Q: The target is the MCM-like protein MJ0961 from Methanocaldococcus jannaschii.

Target sequence: RNEELIETLNELGRKKNIIDILSNYLISQIKGYELVKKAIFLQQIKGAFKFLPDGTPLRRDSHILLITDPGIGKSTMLRRIARLFPQNAYASVTTATGGGLTAIVTREATEIGDGWVVKPGVFVRANEGTACIDELTVDKNVMKYILEAMESQTIHVNKGGINVKLPARCAVLAACNPKRGRFDRNLTVIEQIDIPAPLLSRFDLIFPLMDKPNRKSDEEIAEHILNTHIETATKDYKILGAIDIDGITVDEKLLKYYIIYARSCAYIEENQDLYLGEFDETKLIMPYLTDKAKKMIKKYYLEMRKLGEGDNPIPITARQLEAIIRIAEMHAKARLSDKVEDVDAEVAISIIDDCLKQVAYD

Starting nanobody sequence: EVQLVESGGGVVQPGGSLRLSCAASGFTFRDYNLTWYRQAAGIERELIASIETYGDTNYVKSVKGRFTISRDNSENTMYLQMNSLRAEDTGLYYCATNHWDFLTGSEYEHWGQGTLVTVSS

Folding the sequences together gives this model.
């Protein structure tokens, strides 16, 4: 049972284009945007679980911000990711409160009298998962709570005899529209972001998604929609939710198992409990940076530091270096490798470079 | 300015029913948990029921099963349906909102003026 599943997952991992295929399958409702889909897929894999010499865990999660024209499907992407795992959660700032996102601390009537109670918010419920935050820019007061949750990754409550630290170590997938509701092609992307610099700097990847007219893309979108309607009328609906990869049928369940298996770095044969989604992260063998990958990443970082000596809208800091490393780790894990090789570094650099160029220079 | 205004109090016989309303203004109503308190003459206010932002409710033992708290976020109004009233339920009934904000470290507390409920034969 588990042996057949593990063999299937290993076979999938050996396919050279598996990450491209699975990322497109994960967000199949939206045509195009392959780099964004890959980044979101890698976000679900998480970086390596590592510690500093003093025992402090290093951050494994990358944070992604989508800034989109209306009608691109940002909410569809966010809701899709929120449904992927029980630990993932969705909130819209339009309906959320600061407490609802972090921790609700209030007085309530209980059967033994009144008292203070704490109820976990979205960021706490999404601990070790992904918090999908829609309409990020709608409420400036709510942004302050999001920033604090992302910075501290812990909500400390000290009230009325309650003294607890609620972990909120989650990845953030956030979305918003430009300042004026739609991108103005006469302005740079950075000029149209209505997010304070402290919060903006917490996002490793910022993707602008513009609704640019493109007759070929429009035809492909229209064809996809029309074919979906034809297929649902003429086929068994169970088949419509799956794809075939070299004789392997990949459905929602197998996709979830692949992501879990990749998170565990494919070393669960010695620990059969991982087939149920349970594992001891401290015993996993995480992929290590090869010398070639390290040199490649360092070279790119130093080059970007030189180029950014002027008016860089997004500061190039050690945070970006750490983000590249995390993304490279995610890519190595996603292909079930115990090594972060030059191919992983190339992909991580490509994603970061594309984001920086679009936001800063486009 | 935050305002909470109670209404619906009155005189009722034991075993009777009464519905209290709390109209709220000056804040984003859906953002706050809301509570009902009561105060009998010469006694401190006691919390009797609460309703959370997401709709979960809690009651003290003395009213559980007899009182029902609800909220209508579209009308910015909270309600307390009181059934099987007893003489001991006589008092001033206040709506309130009270929460602690982890970000600022501050407690926020707002009270209505109260509405009188009298249960007598």
């Amino acid at each position: 049972r588990n042996e057949e599943l593990i063999e299937t997952l290993n076979e999938l991992g050996r396919k050279k284009n598996i990450i491209d295929i699975l990322s497109n399958y994960l967000i199949s409702q939206i045509k195009g945007y392959e780099l964004v889909k890959k980044a979101i897929f890698l976000q679900q894999i998480k970086g390596a679980f590592k510690f500093l010499p003093d025992g402090t865990p290093l951050r494994r999660d990358s944070h992604i911000l989508l800034i989109t024209d209306p009608g691109i499907g940002k909410s569809t992407m966010l809701r899709r990711i929120a449904r992927l795992f029980p630990q993932n959660a969705y909130a819209s700032v339009t309906t959320a409160t600061g407490g609802g996102l972090t921790a609700i601390v209030t007085r309530e009537a209980t059967e033994i009298g009144d008292g203070w109670v704490v109820k976990p918010g979205v960021f706490v419920r999404a601990n070790e998962g992904t918090a999908c935050i829609d309409e990020l820019t709608v409420d400036k007061n709510v942004m302050k709570y999001i920033l604090e949750a992302m910075e501290s990754q812990t909500i400390h409550v000290n009230k009325g005899g309650i003294n607890v630290k609620l972990p909120a170590r989650c990845a953030v997938l956030a979305a918003c529209n430009p300042k004026r509701g739609r991108f103005d092609r006469n302005l740079t992307v950075i000029e149209q972001i209505d997010i304070p610099a402290p919060l903006l700097s917490r996002f490793d990847l910022i993707f602008p998604l513009m609704d640019k007219p493109n007759r070929k893309s429009d035809e492909e979108i229209a064809e996809h929609i029309l074919n979906t309607h034809i297929e649902t009328a003429t086929k068994d609906y169970k088949i419509l939710g799956a794809i075939d990869i070299d004789g392997i049928t990949v459905d929602e369940k197998l996709l979830k198992y692949y992501i879990i298996y990749a998170r565990s770095c494919a070393y669960i044969e010695e620990n059969q409990d991982l087939y149920l989604g349970e594992f001891d992260e401290t015993k996993l063998i995480m992929p290590y940076l090869t010398d070639k990958a390290k040199k490649m990443i360092k070279k790119y970082y130093l080059e970007m530091r030189k180029l950014g000596e002027g008016d860089n809208p997004i500061p190039i800091t050690a945070r970006q270096l750490e983000a590249i490393i995390r993304i490279a780790e995610m890519h190595a894990k996603a292909r079930l490798s115990d090594k972060v090789e030059d191919v992983d570094a190339e992909v991580a650099i490509s994603i970061i470079d594309d984001c920086l160029k679009q936001v800063a220079y486009d | 300015e935050v305002q909470l205004v109670e209404s619906g109090g009155g005189v009722v016989q034991p075993g009777g029913s009464l519905r209290l309303s709390c109209a709220a203004s000056g804040f984003t109503f859906r953002d706050y948990n809301l509570t009902w308190y009561r105060q009998a003459a010469g006694i401190e206010r006691e919390l009797i029921a609460s309703i959370e932002t997401y709709g979960d409710t809690n009651y003290v033992k003395s009213v559980k099963g007899r009182f029902t708290i609800s909220r209508d976020n579209s009308e910015n109004t909270m309600y307390l349906q009181m059934n099987s009233l007893r003489a001991e339920d006589t008092g001033l009934y206040y709506c309130a909102t009270n929460h602690w904000d982890f970000l600022t470290g501050s407690e926020y507390e707002h009270w209505g003026q109260g509405t009188l409920v009298t249960v007598s034969s």

All structures and effects on binding here are computed estimates, with no experimental test behind them.

With each chain numbered sequentially, what does E52S in the binder's CDR2 do?

A: Predicted binding is about the same, so the starting design remains the incumbent. Binder E52 forms a salt bridge with target K119 but lies close to the like charge of target E108. Serine removes that repulsion and hydrogen bonds to K119, as does binder T53, while binder D56 loses its own bridge to the lysine. The gains and losses plausibly cancel.

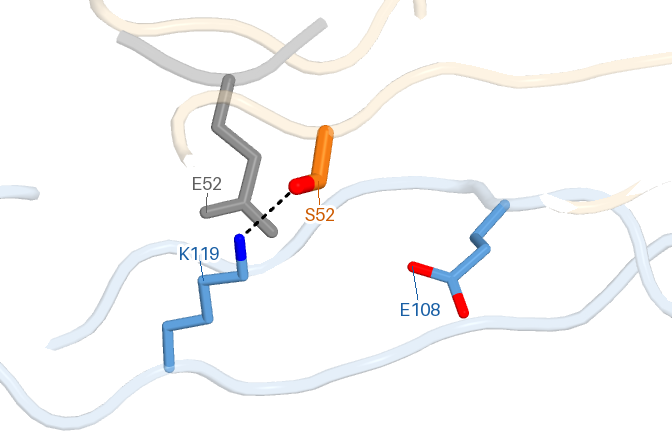
E52S, with the old side chain in gray, the new one in orange, and target E108 and K119 in blue. Only one of the repeated predictions is pictured each time, with dashes for its possible hydrogen bonds; only those that persist from model to model count as bonds in the text.

Q: What about D56Y, also in CDR2?

A: It is predicted to destabilize the complex greatly and is dropped. The aspartate pairs with target K119, and with tyrosine there the model finds no reliable way to dock the binder. That salt bridge also disappears with E52S at no net cost, so the bulk of the ring may matter more than the missing charge.

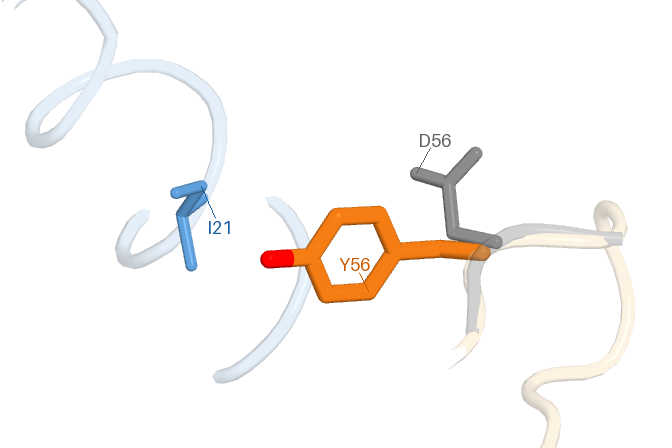
D56Y with target I21, the old binder overlaid on the new pose.

Q: How does E107Y in CDR3 fare?

A: The calculation strongly disfavors it, and the incumbent stays. Binder E107 rests against target W116 and forms a salt bridge with target K159. The variant's placement is too uncertain to read contacts from, but tyrosine cannot supply the negative charge, which is a likely reason for the loss.

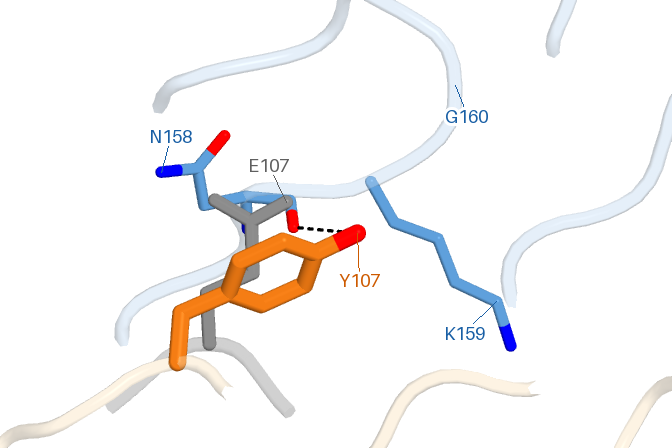
E107Y with target N158, K159 and G160, the old binder overlaid on the new pose.

Q: And E52D, back in CDR2?

A: This is predicted to strengthen binding, and the design becomes the incumbent. Aspartate keeps the salt bridge to target K119, although binder D56 loses its own. It is still near target E108 but no longer presses against it or the lysine. The shorter acid may preserve the attraction while crowding the like charge less.

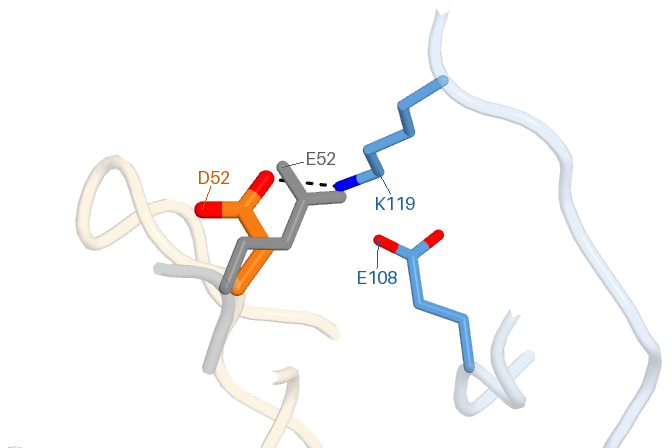
E52D beside target E108 and K119.

Q: With D52 in place, what comes of N98Y/H99E/F102M in CDR3?

A: The model sees little difference, so these are not carried forward. Binder Y98 keeps a backbone hydrogen bond to target T106 and reaches target W116, but gives up the asparagine's bond to the target R107 backbone. Where binder H99 only grazes the surface, E99 lies against target I104 and pairs with K119, while binder D52 loses that pairing. Binder M102 gives up phenylalanine's contact with target E148 and adds A103, H156 and V157. The interface is rearranged without net gain, and the individual effects cannot be separated.

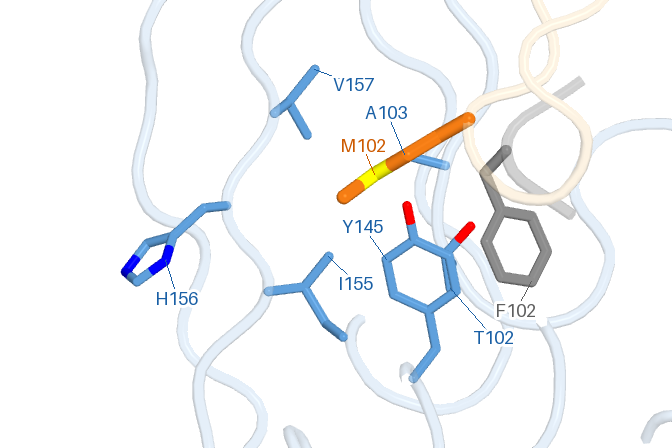
F102M with target T102, A103, Y145 and I155 to V157, the old binder overlaid on the new pose.

Q: What happens with N58E/F102V, spanning CDR2 and CDR3?

A: This design is much less likely to bind, by the model, and is set aside. In the incumbent, N58 touches target A109, and F102 nestles among target T102, Y145, E148 and I155. No dependable pose emerges for the variant. Valine may be too small for the ring's site, or glutamate may be repelled by nearby target E108, or both.

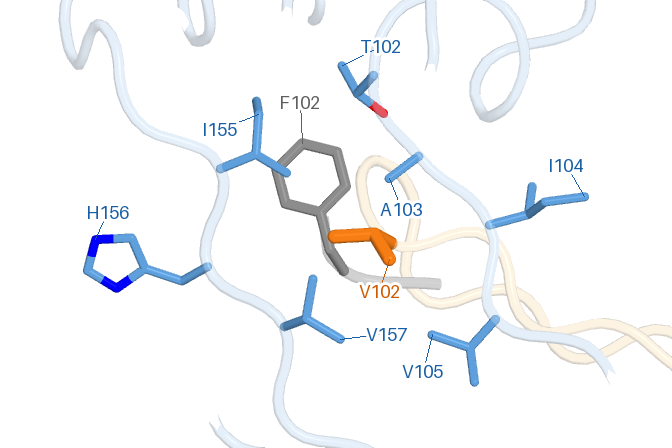
F102V with target T102 to V105 and I155 to V157.

Q: What does D52Y do in CDR2?

A: It is expected to hurt badly, so D52 stays. Tyrosine cannot form the salt bridge to target K119, and the binder is no longer placed with confidence. Since uncharged serine is tolerated here, the likelier problem is fitting a large ring beside target E108 and K119.

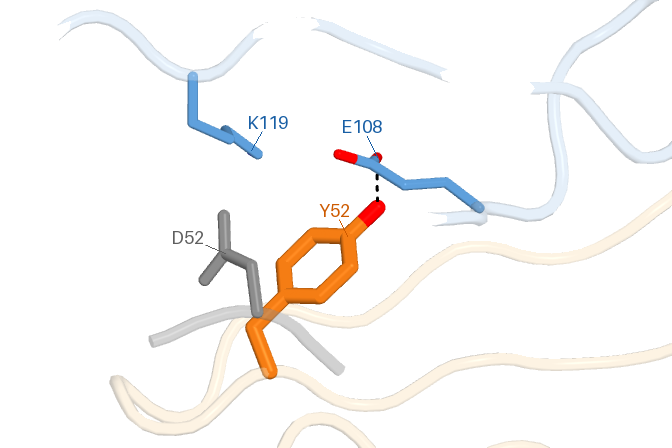
D52Y beside target E108 and K119.

Q: And D101S in CDR3?

A: A large weakening of binding is predicted, and the incumbent holds. Binder D101 lies against target Y145 and hydrogen bonds to it. The serine design yields no trustworthy complex, perhaps because a short, neutral hydroxyl cannot match the carboxylate's reach or its strength as a hydrogen bond acceptor.

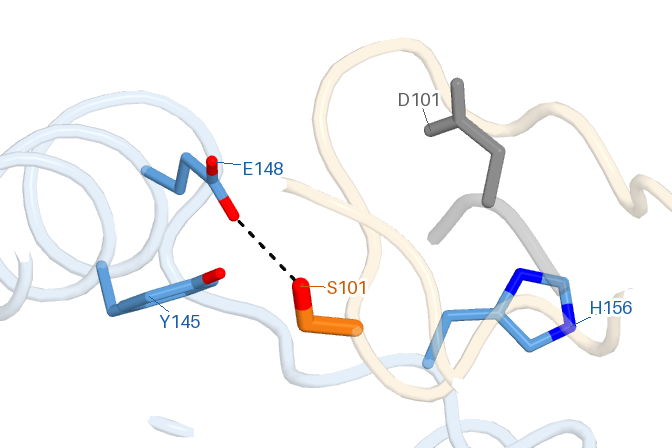
D101S with target Y145, E148 and H156, the old binder overlaid on the new pose.

Q: How about L103S in the same loop?

A: It is heavily disfavored by the calculation, so leucine is kept. Binder L103 sits against target K144, Y145 and E148, on a helix where the aromatic ring and the carbon stems of the charged side chains offer nonpolar surface. Serine probably covers too little of it, though the modeled pose is too doubtful to confirm this.

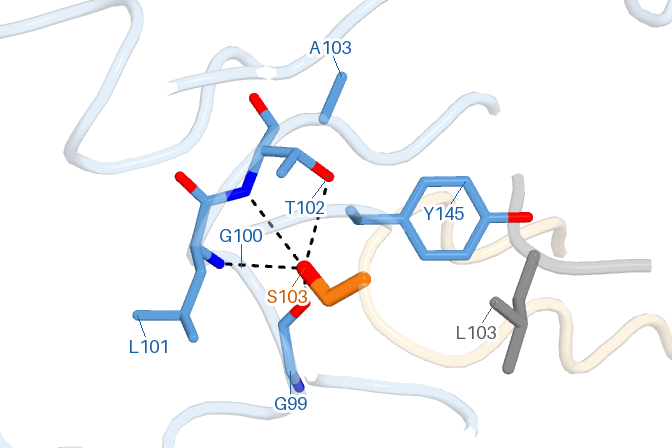
L103S with target G99 to A103 and Y145, the old binder overlaid on the new pose.

Q: What is the effect of N33Q/T35Y/F102W, across CDR1 and CDR3?

A: Together they are predicted to stabilize the complex, making this the new incumbent. Binder Q33 keeps the contact with target T106, adds I104 and hydrogen bonds to the V105 backbone. Binder T35 hardly reaches target R107, whereas Y35 lies against it and hydrogen bonds to its backbone and to T106. Binder W102 retains phenylalanine's partners and extends to target A149.

Elsewhere, binder R30 gains a salt bridge with target D139, while binder D31 and S50 lose contacts. The larger side chains seem to fill gaps at the interface, but none can be credited alone.

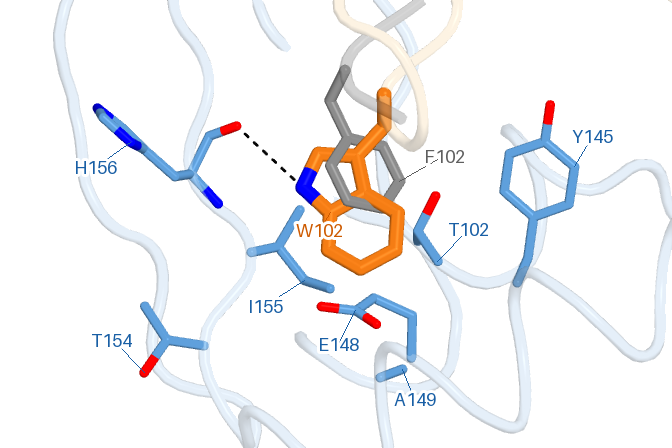
F102W among target T102, Y145, E148, A149 and T154 to H156.

Q: From there, what about Q33N/Y35T/Y54H, in CDR1 and CDR2?

A: The combination is predicted to weaken binding sharply and is not adopted. It shortens the CDR1 side chains that bond to the target strand from V105 to R107. It also replaces binder Y54, which contacts target G100, I104 and K119 and hydrogen bonds to the backbone of G100 and P120. No credible pose results. Earlier incumbents dock with N33 and T35, which casts suspicion on histidine, but this design does not isolate it.

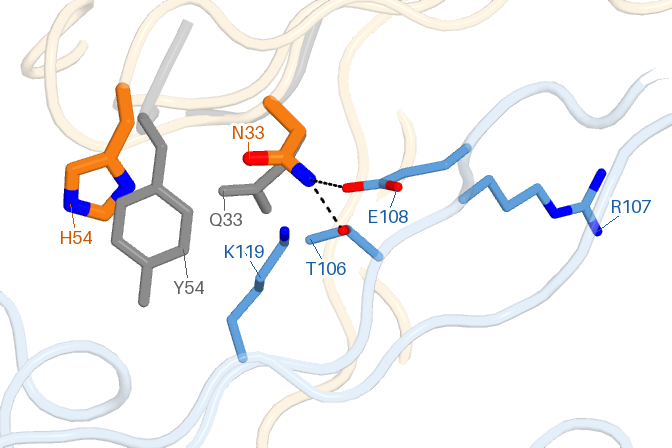
Q33N and Y54H with target T106, R107, E108 and K119, the old binder overlaid on the new pose.

Q: How does T53Y/E107Y, in CDR2 and CDR3, compare?

A: By the model it is far less likely to bind, leaving the incumbent in place. Binder T53 only brushes target T97 and I104, while binder E107 pairs with target K159. The variant's binding position is unresolved. E107Y alone is strongly disfavored in the starting design and could account for this result, so little can be concluded about T53Y.

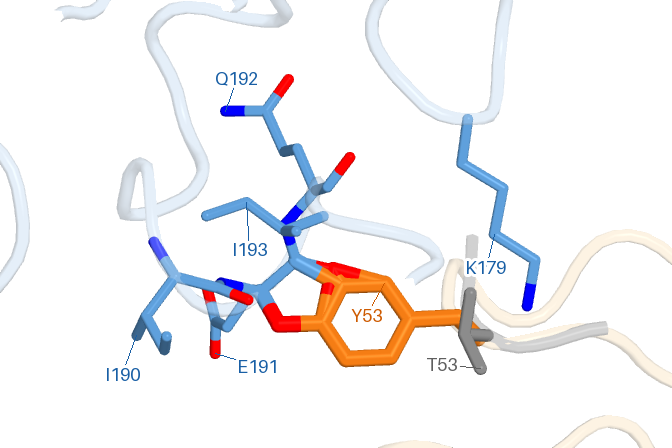
T53Y with target K179 and I190 to I193, the old binder overlaid on the new pose.

Q: What does N98D/W100Y do in CDR3?

A: The pair is expected to help, and this design takes over as incumbent. Binder Y100 keeps tryptophan's contacts with target V105, V157 and K159, and also touches N158 and hydrogen bonds to its backbone. Binder D98 stays against target W116 but loses asparagine's bond to the V105 backbone, and binder Y37 loses a bond to target R107. The new backbone bond may outweigh these losses, though either substitution could supply the gain.

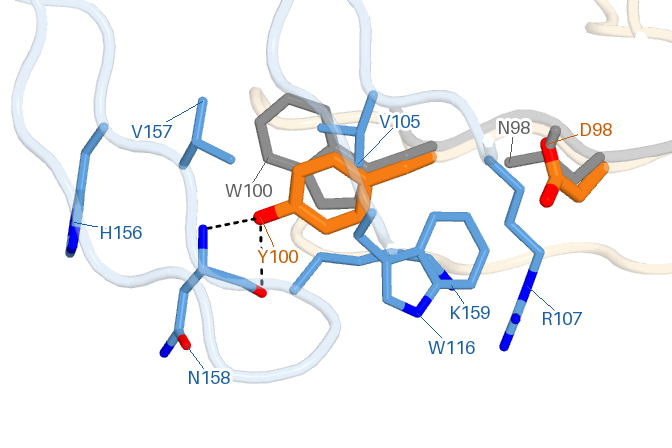
N98D/W100Y with target V105, R107, W116 and H156 to K159.

Q: And Y35K/Y100R, in CDR1 and CDR3?

A: Severe destabilization of the complex is predicted, so both tyrosines stay. Binder Y35 and Y100 lie against target R107 and K159 respectively, each bonding to the target backbone. The model cannot settle on a pose for the variant. Placing positive charges beside those basic residues probably causes repulsion on top of the lost ring contacts, but the blame cannot be divided.

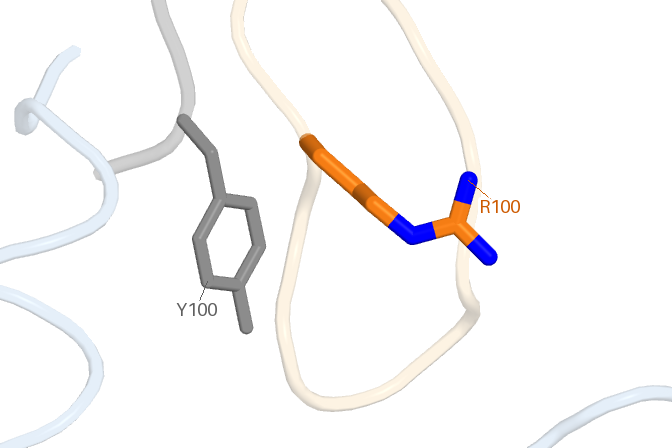
Y100R, with the old binder overlaid on the new pose and no target residue near enough to draw.

Q: Which design ranks highest overall?

A: The one carrying N33Q/T35Y/E52D/N98D/W100Y/F102W. It has a confidently modeled interface and is predicted to bind far better than the start.

Its sequence is: EVQLVESGGGVVQPGGSLRLSCAASGFTFRDYQLYWYRQAAGIERELIASIDTYGDTNYVKSVKGRFTISRDNSENTMYLQMNSLRAEDTGLYYCATDHYDWLTGSEYEHWGQGTLVTVSS

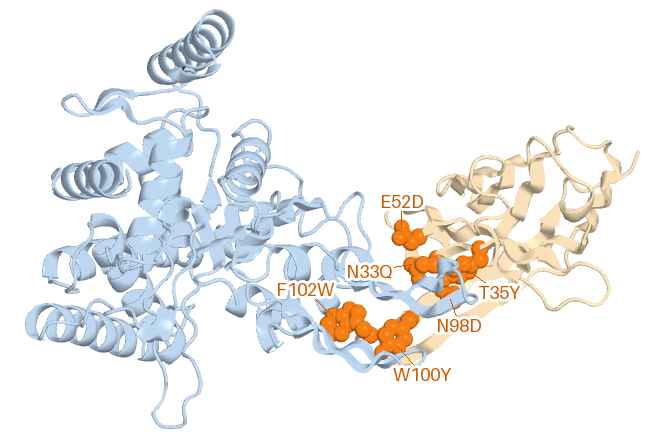
The whole final complex, with the target in pale blue, the binder in pale orange and side chains that differ from the start as orange spheres.

Q: What does this target want from a binder?

A: The predictions favor acids facing its lysines: binder D52 and D56 at target K119, and binder E107 at target K159. Around target Y145, they favor a hydrogen bond acceptor and substantial nonpolar side chains, supplied by binder D101, W102 and L103. They also favor side chains that both cover the surface and bond to the target backbone, as binder Q33, Y35, Y54 and Y100 do. The support for those four, and for D98 and W102, comes only from combined substitutions.

The calculation argues against tyrosine at binder positions 52, 56 and 107, and against serine at 101 or 103. Less certainly, because they appear only in combinations, it discourages histidine at 54, glutamate at 58, valine at 102, and positive charges at 35 and 100, where the target presents R107 and K159.